# Nanobody edits against a DUF2325 domain-containing protein

The target is a DUF2325 domain-containing protein from Bacillota.

Target sequence: MSIVVIGGDHLGSIEKNLYAVGVQELTHISGRNSPAKAKLAISKKTDAVLVLTDYINHNTAAMAKNLAKAHSIPLIFAKRSWTSVAEKLKSEGIIGR

Starting nanobody, numbered sequentially along the chain: DVQLVESGGGLVQPGGSLRLSCAASGDILSSSLVGWYRQAPGKQRELVATITVSGRTNYADSVKGRFTISRDNAKNTVYLQMNSLRPEDTAVYYCNANVLDEDGSPLNYWGQGTLVTVSS

The two are predicted to dock like this:
């Protein structure tokens, strides 16, 4: 499974736990980066886009939304915590309990 | 305790087909992100296919169009249908299940593997 994470300066436990639930490719785009960098990271091979709402540029979020919609990729918004991310992965039907 | 058991491996000719099964002793596969992995001798274990809880699938490029992952929740079983088999598909195939525990922490389970040999 390939995930693009947009937002936050550091992922903390989110990165480790994403790998632990079966992510094979993880690309982290800092919330301070330009939309062009996020555009290059999101592709047809991307299984989901995770946006960390606490630390994201509005233009980057808008571009990620448009690209995810264009590729029919799930777009997930969560706070920068594993608890928030895990709940959203559950509600999107990626993993369960 | 939860155990995953793979079955359906064996010896098959190039161009042949096999269907692998992954069964769980507990009722966890309906809640799992399930993957099939393979490991050839002297090589690293590699991802072959995944299926999400909602049924979204993904495949390694080397098997796309030839292999199909599926889930039967009523039977608590995940399958890998392997068509047009090639000698380079020879490996031990492992089932992997990933779930969240009560606290939202990741849990993962591995089977012991089933051998697939593709040879004339």
């Amino acid at each position: 499974m390939s995930i693009v994470v947009i937002g936050g300066d550091h992922l903390g436990s989110i990165e480790k736990n994403l790998y632990a639930v079966g992510v094979q490719e993880l690309t982290h785009i800092s919330g301070r980066n330009s939309p062009a960098k996020a555009k290059l990271a999101i592709s047809k091979k991307t299984d989901a886009v995770l946006v960390l709402t606490d630390y994201i540029n509005h233009n980057t979020a808008a571009m990620a939304k448009n690209l995810a919609k264009a590729h029919s990729i799930p777009l997930i918004f969560a706070k920068r915590s594993w608890t928030s991310v895990a709940e959203k992965l559950k509600s999107e039907g990626i993993i369960g309990r | 305790d939860v155990q995953l058991v793979e079955s359906g491996g064996g010896l098959v000719q190039p161009g042949g087909s096999l269907r692998l099964s992954c069964a769980a002793s507990g009722d966890i596969l309906s809640s799992s992100l399930v993957g099939w992995y393979r490991q050839a001798p002297g090589k690293q274990r590699e991802l072959v296919a995944t299926i999400t809880v909602s049924g979204r699938t993904n495949y390694a490029d080397s098997v796309k169009g030839r292999f199909t992952i599926s889930r039967d929740n009523a039977k608590n079983t995940v399958y890998l249908q392997m068509n047009s088999l090639r000698p380079e598909d020879t490996a031990v195939y492992y089932c992997n299940a990933n779930v969240l525990d009560e606290d939202g922490s990741p849990l993962n389970y591995w089977g012991q593997g089933t051998l697939v040999t593709v040879s004339s």

All structures and outcomes here are computed predictions, untested by experiment.

## Ser31→Leu

Ser31→Leu, in CDR1, is predicted to be harmless. The binder's serine rests against target Gly96 and hydrogen-bonds to the backbone of Arg97. Leucine gives up both contacts but keeps the main-chain hydrogen bond with Gly96, which needs no particular side chain. Binder Leu100 also gains contact with target Ala86 and Arg97. The starting design remains the reference, the best design so far, on which each mutant is built.

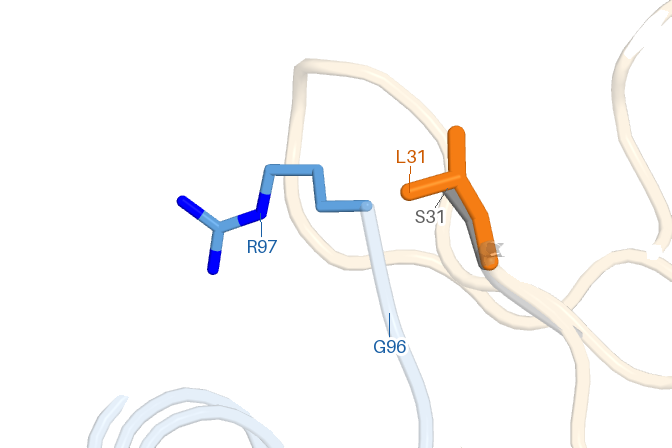
Ser31→Leu beside target Gly96 and Arg97, with the old side chain gray, the new one orange and the target's residues blue. Throughout, dashed lines are the polar contacts of just the one model drawn; the text counts only contacts that most of the models share.

## Asn98→Asp

Asn98→Asp, in CDR3, is predicted to weaken binding severely. The asparagine lies against Val21 on a target helix, whereas the mutant has no reliable docked position. The two side chains are nearly the same shape, so the likely cost is a negative charge partly shielded from water beside a nonpolar residue. The edit is dropped.

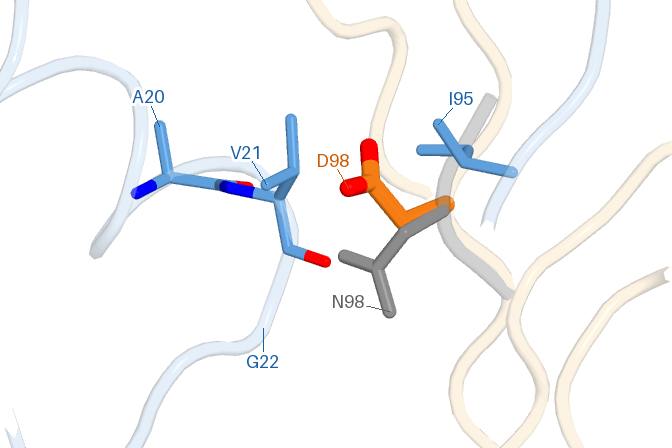
Asn98→Asp overlaid on the reference pose, near target Ala20, Val21, Gly22 and Ile95.

## Leu33→Val + Val53→Trp

Together, Leu33→Val in CDR1 and Val53→Trp in CDR2 are predicted to be very harmful. In the reference, Leu33 covers target Met1 and Ile95, while Val53 lies along target Gly93, Ile94 and Ile95 and forms main-chain hydrogen bonds with the first two. The mutant cannot be placed on the target with confidence. Valine may be too short at 33, or tryptophan too bulky at 53, but the effects cannot be separated. Neither edit is kept.

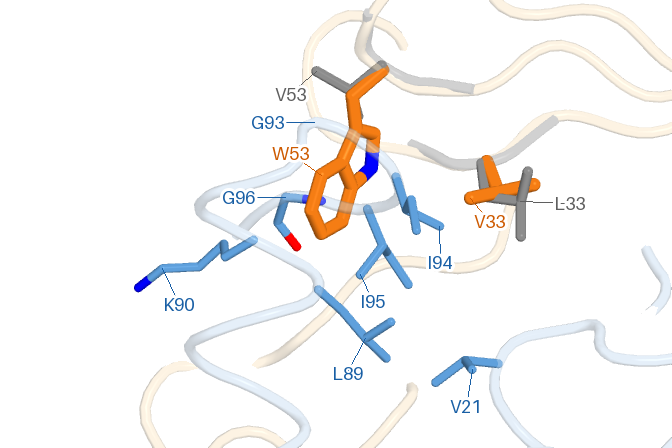
Leu33→Val + Val53→Trp overlaid on the reference pose, with target Val21, Lys90 and Gly93 to Gly96.

## Asn58→Thr + Asn98→Ser

Predicted binding is essentially unchanged by Asn58→Thr in CDR2 plus Asn98→Ser in CDR3. Thr58 replaces a hydrogen bond to target Asp47 with simple packing against it. The shorter Ser98 only grazes target Ala20, Val21 and Ile95, and binder Leu100 picks up target Ala86. A small, uncharged residue thus appears acceptable at 98, in contrast to aspartate. The reference stands.

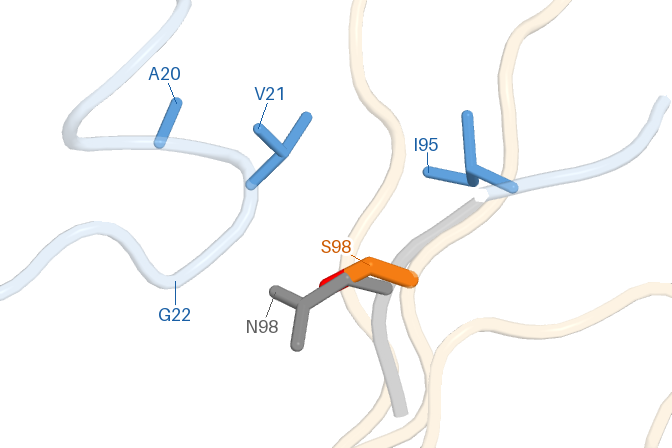
Asn98→Ser next to target Ala20, Val21, Gly22 and Ile95.

## Arg56→Trp + Pro106→Ser

The mutant with Arg56→Trp in CDR2 and Pro106→Ser in CDR3 is predicted to bind far more weakly. Arg56 normally hydrogen-bonds to the backbone of target Ser72 and leans on Pro74, and binder Pro106 nestles among target Asn17, Ala20, Val21 and Trp82. No dependable complex emerges after the edits. Serine gives up proline's nonpolar ring and its restraint on the loop, while tryptophan puts a rigid group in place of a flexible one. Either could be responsible, and both are discarded.

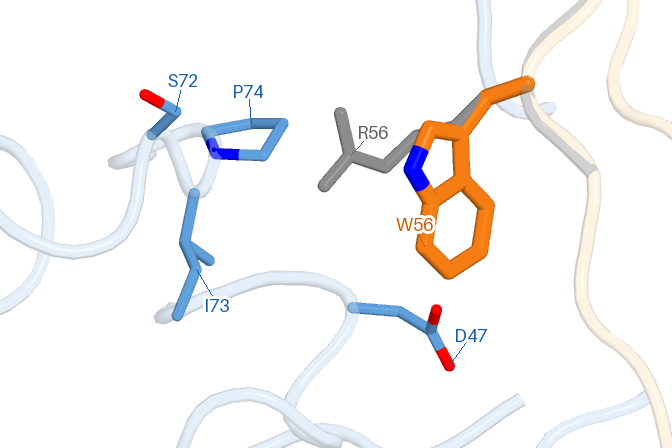
Arg56→Trp overlaid on the reference pose, beside target Asp47, Ser72, Ile73 and Pro74.

## Arg56→Lys + Gly104→Glu

Arg56→Lys with Gly104→Glu is predicted to be harmless. Lys56 loses the hydrogen bond to target Ser72 and only brushes Pro74. In CDR3, Glu104 retains glycine's backbone hydrogen bond to target Trp82, and adds packing on Ala86 and a salt bridge with Lys90. The gain and loss may cancel, or both may be minor, since charge pairs open to water often contribute little. The reference does not change.

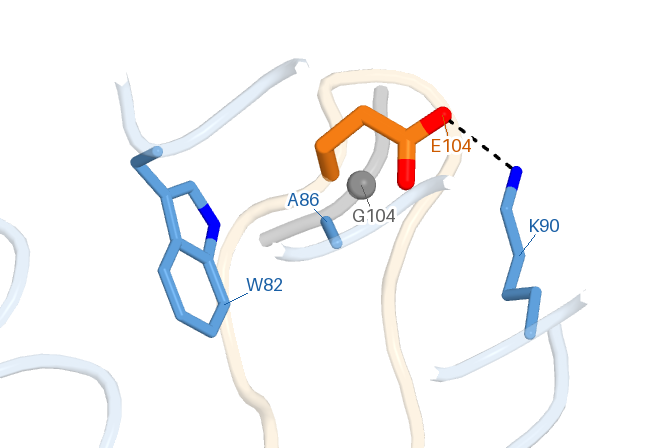
Gly104→Glu alongside target Trp82, Ala86 and Lys90.

## Leu100→Ile + Asn108→Ser

Leu100→Ile + Asn108→Ser, both in CDR3, is predicted to boost binding. Leu100 packs against target Ile95 and shares a main-chain hydrogen bond with Gly96. Isoleucine preserves these and extends its contact to target Val21, Trp82, Ala86 and Lys90, although binder Pro106 loses touch with Trp82. Residue 108 only skims target Ala20 before and after.

Isoleucine branches closer to the backbone than leucine, which may fit this largely nonpolar hollow better. The contacts point to position 100, but neither edit is tested alone. This mutant becomes the reference.

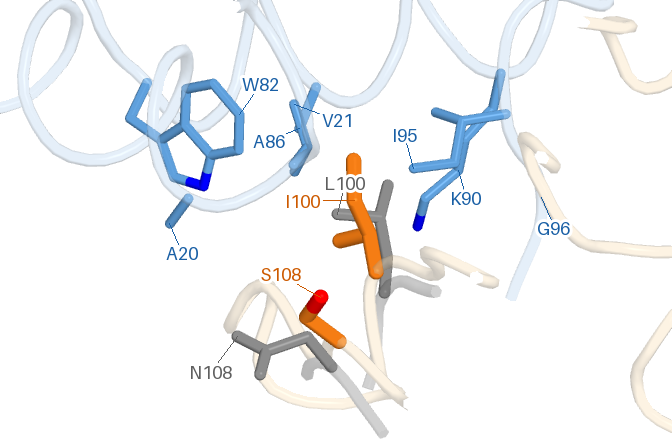
Leu100→Ile + Asn108→Ser with target Ala20, Val21, Trp82, Ala86, Lys90 and Ile95.

## Thr52→Trp

Thr52→Trp, in CDR2, is predicted to strengthen binding. Threonine touches target Ile94 and hydrogen-bonds to the backbone of Gly93. Tryptophan forfeits that bond but spreads across target Met1, Asp47, Pro74 and Ile94, while the neighboring binder Val53 stops packing on Gly93. The broad indole ring probably covers nonpolar surface that threonine is too small to reach. As the only edit, it can take the credit, and it is carried into the new reference.

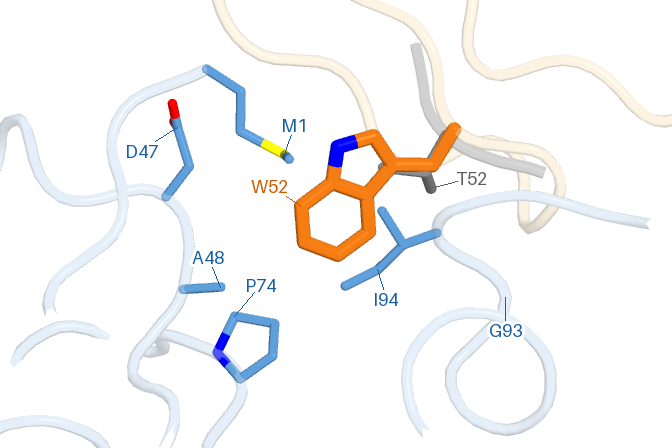
Thr52→Trp among target Met1, Asp47, Ala48, Pro74, Gly93 and Ile94.

## Arg56→Met

Arg56→Met is predicted to make no real difference. Methionine cannot reproduce arginine's hydrogen bond to target Ser72, and it makes only glancing contact with Asp47 and Pro74. Together with the lysine mutant, this suggests that neither the bond nor a positive charge is essential here. The reference keeps Arg56.

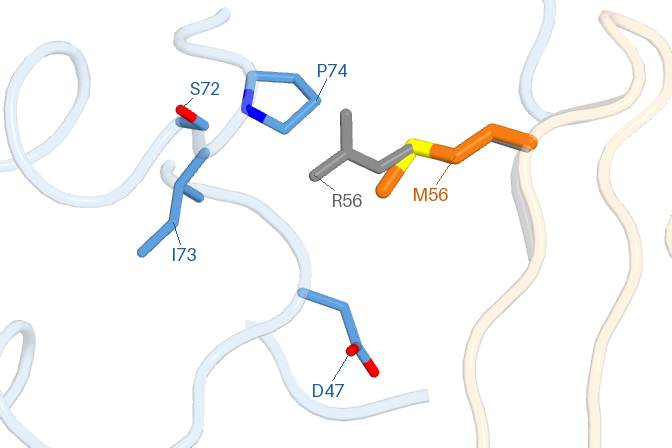
Arg56→Met near target Asp47, Ser72, Ile73 and Pro74.

## Ser31→His + Gly104→Ala

Ser31→His + Gly104→Ala is predicted to be neutral for binding. His31 holds the main-chain bond with target Gly96 and still touches Arg97, but loses serine's packing on Gly96 and its hydrogen bond to Arg97. Ala104 bonds to target Trp82 through its backbone just as glycine does, and binder Pro106 regains contact with Trp82. Both positions seem to work mainly through the backbone, which would explain their tolerance. The pair is not adopted.

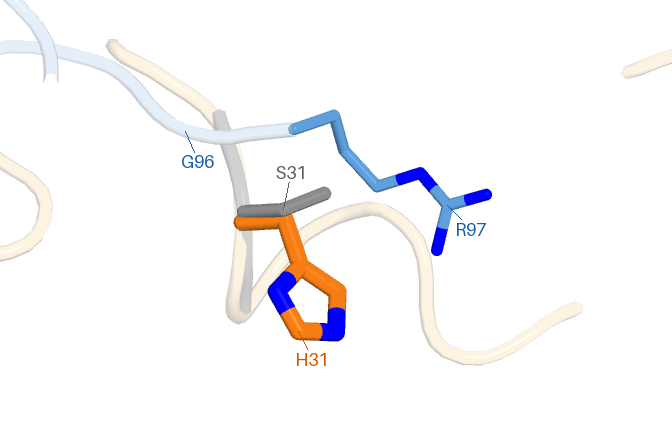
Ser31→His beside target Gly96 and Arg97.

## Ser54→Phe

In CDR2, Ser54→Phe is predicted to be harmless. Serine meets target Gly93 through packing, a main-chain hydrogen bond and a side-chain one. Phenylalanine lacks the hydroxyl for the last, but keeps the others and also rests on target Glu92. An aromatic ring probably has little to gain against such a polar neighbor, and the reference is unchanged.

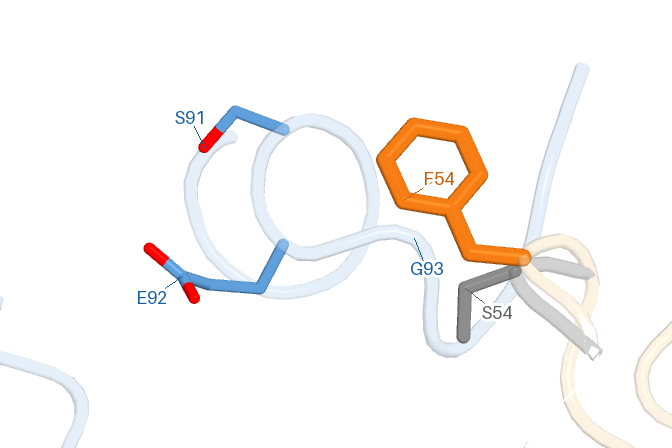
Ser54→Phe next to target Ser91, Glu92 and Gly93.

## Asn58→Arg + Gly104→Asp

Asn58→Arg + Gly104→Asp is predicted neither to boost nor to diminish binding. Asn58 simply touches target Asp47, whereas arginine adds a salt bridge to it and a hydrogen bond to the backbone of Lys44. Asp104 keeps the bond to target Trp82, packs on Ala86 and pairs with Lys90.

Meanwhile, binder Arg56 slips off target Pro74, and the salt bridge between framework Asp61 and target Lys45 disappears. These losses, along with the cost of taking water away from charged groups, may offset the new pairs. Neither edit is retained.

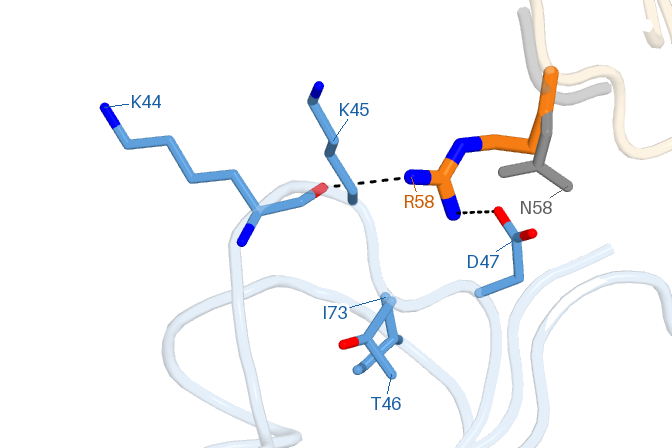
Asn58→Arg with target Lys44, Lys45, Thr46, Asp47 and Ile73.

## Arg56→Tyr + Ile100→Leu

Arg56→Tyr combined with Ile100→Leu is predicted to diminish binding. Tyr56 finds no lasting contact to replace arginine's with target Ser72 and Pro74. Leu100 touches target Ala86, Lys90 and Ile95 and bonds to the Gly96 backbone, but lacks isoleucine's reach to Val21 and Trp82. A new hydrogen bond from binder Asn58 to target Asp47 does not compensate.

Because position 56 tolerates lysine and methionine, the return to leucine is a plausible cause, though an aromatic residue at 56 may carry its own cost. The reference keeps Arg56 and Ile100.

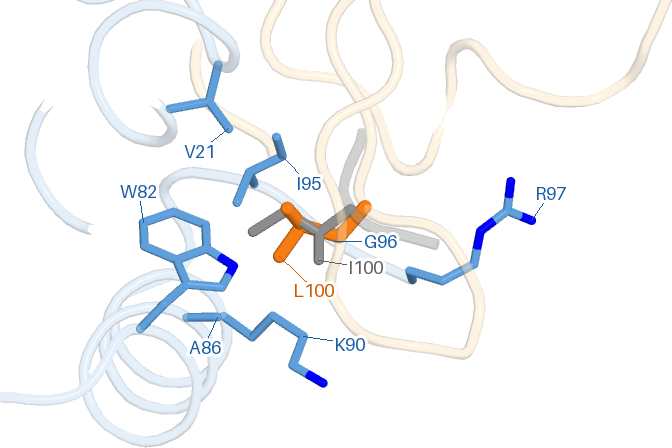
Ile100→Leu among target Val21, Trp82, Ala86, Lys90, Ile95 and Gly96.

## Asp101→Trp

Asp101→Trp, in CDR3, leaves predicted binding about where it was. The aspartate scarcely reaches target Lys90, while tryptophan lies against Arg97. Binder Ile100 gains a backbone hydrogen bond to target Lys90, and binder Pro106 loses contact with target Val21. The loop appears to trade contacts without a net benefit, so Asp101 stays.

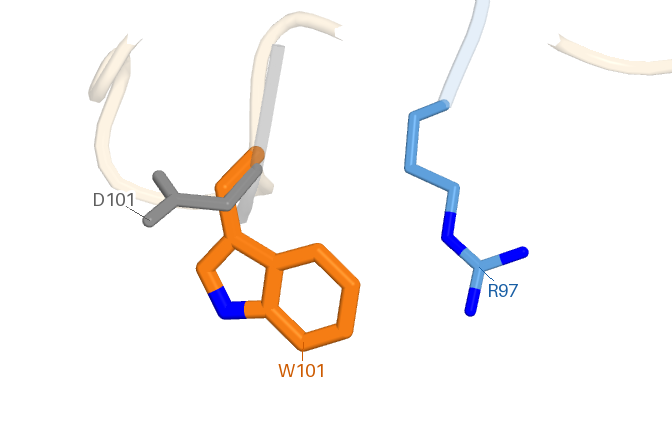
Asp101→Trp beside target Arg97.

## Asn98→Arg

Asn98→Arg is predicted to be harmless. Arginine maintains the packing on target Val21, extends it to Gly22 and hydrogen-bonds to the backbone of Ala20, while framework Tyr37 loses its packing on target Gln24. Charge as such is therefore tolerated at 98. Arginine's long chain may carry its charge clear of the nonpolar surface and donate a bond to a carbonyl, neither of which aspartate can do. The reference retains asparagine.

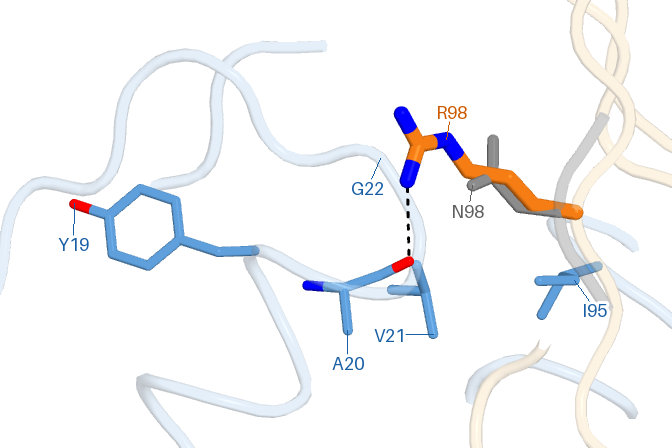
Asn98→Arg near target Tyr19, Ala20, Val21, Gly22 and Ile95.

## Leu33→Tyr + Gly104→Ala

The combination of Leu33→Tyr and Gly104→Ala is predicted to be helpful. Tyrosine keeps leucine's contacts with target Met1 and Ile95, reaches on to Val21 and Gly22, and hydrogen-bonds to the Met1 backbone. Ala104 makes the same backbone bond to target Trp82 as glycine, and binder Asn58 loses contact with target Asp47.

A ring tipped with a hydroxyl seems well suited to nonpolar side chains bordered by exposed backbone. Tyr33 is the likelier contributor, since Ala104 brings no gain when paired with His31, but it is not tested alone. Both edits enter the reference.

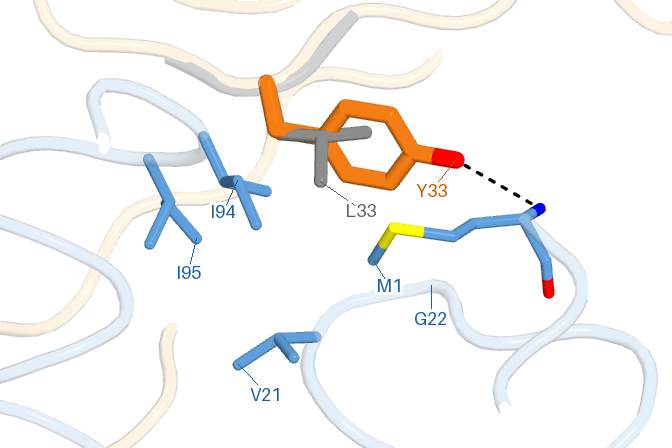
Leu33→Tyr against target Met1, Val21, Gly22, Ile94 and Ile95.

## Tyr33→Arg

Tyr33→Arg is predicted to weaken binding drastically. Tyrosine's fit against target Met1, Val21, Gly22 and Ile95 gives way to a mutant with no well-defined binding mode. Arginine is long and can donate hydrogen bonds, but it probably forces a charge into a patch that suits leucine and tyrosine for their nonpolar surface. The reference keeps Tyr33.

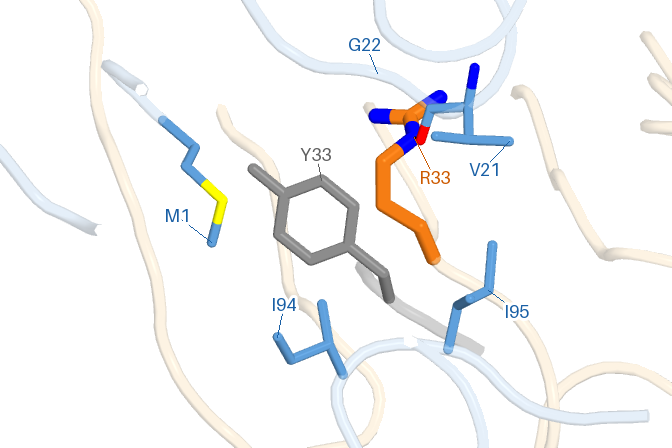
Tyr33→Arg overlaid on the reference pose, with target Met1, Val21, Gly22, Ile94 and Ile95.

## Ser54→Lys

No appreciable change in binding is predicted for Ser54→Lys. Lysine preserves the packing and main-chain bond with target Gly93, and hydrogen-bonds to the backbone of Glu92 where serine's hydroxyl bonds to Gly93. Binder Asn58 also regains contact with target Asp47. As with phenylalanine, the backbone pairing survives and the side chain seems to matter little. The edit is left out.

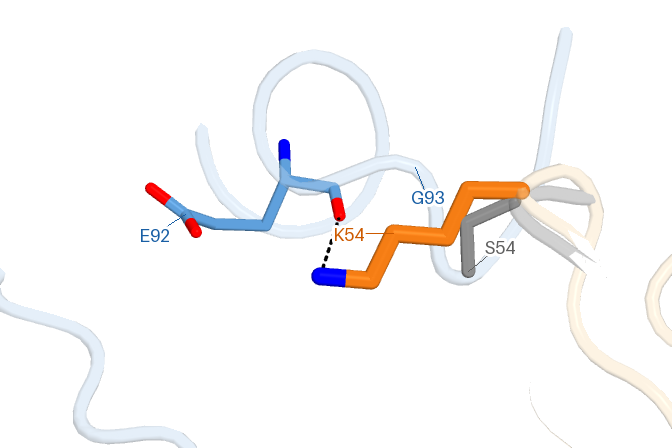
Ser54→Lys beside target Glu92 and Gly93.

## The final design

The best design carries Leu33→Tyr + Thr52→Trp + Leu100→Ile + Gly104→Ala + Asn108→Ser. It is predicted to bind much more strongly than the starting nanobody, and its interface is modelled with confidence.

Final sequence: DVQLVESGGGLVQPGGSLRLSCAASGDILSSSYVGWYRQAPGKQRELVATIWVSGRTNYADSVKGRFTISRDNAKNTVYLQMNSLRPEDTAVYYCNANVIDEDASPLSYWGQGTLVTVSS

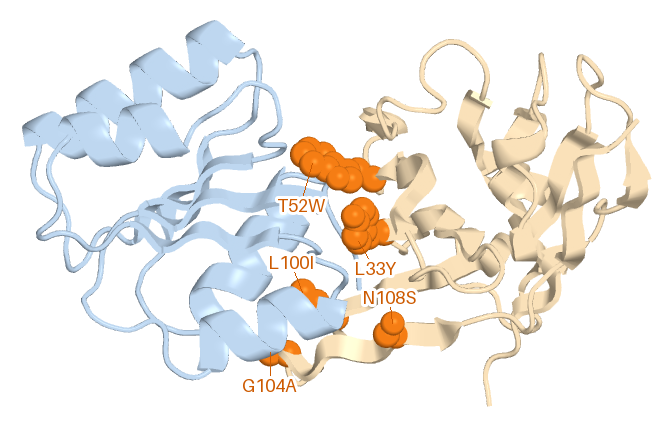
The whole final complex, with the target pale blue, the binder pale orange and the side chains that differ from the start as orange spheres.

## What this target wants from a binder

The predictions favor close, mostly nonpolar packing around the target's C-terminal stretch and the surface beside it. Binder position 52 prefers a large aromatic, with tryptophan spanning target Met1, Asp47, Pro74 and Ile94. Tyrosine suits 33, over target Met1, Val21 and Ile95, and isoleucine suits 100, between target Val21, Trp82, Ala86, Lys90 and Ile95. The evidence is most direct for Trp52, since the other two arrive with partner edits.

Main-chain hydrogen bonds support this core, linking binder 53 and 54 to the target's Gly93–Ile94 segment, binder 31 and 100 to target Gly96, and binder 104 to target Trp82. The side chains at 31, 54, 58, 101 and 104 can vary, and 56 accepts flexible ones. Added salt bridges to target Asp47 and Lys90 bring no net predicted gain.

The predictions argue against arginine at 33 and aspartate at 98, although 98 accepts asparagine, serine or arginine. Valine at 33, tryptophan at 53, aromatics at 56 and serine at 106 appear only in double mutants with weaker predicted binding, so they call for caution, and Val53 and Pro106 are the safer choices.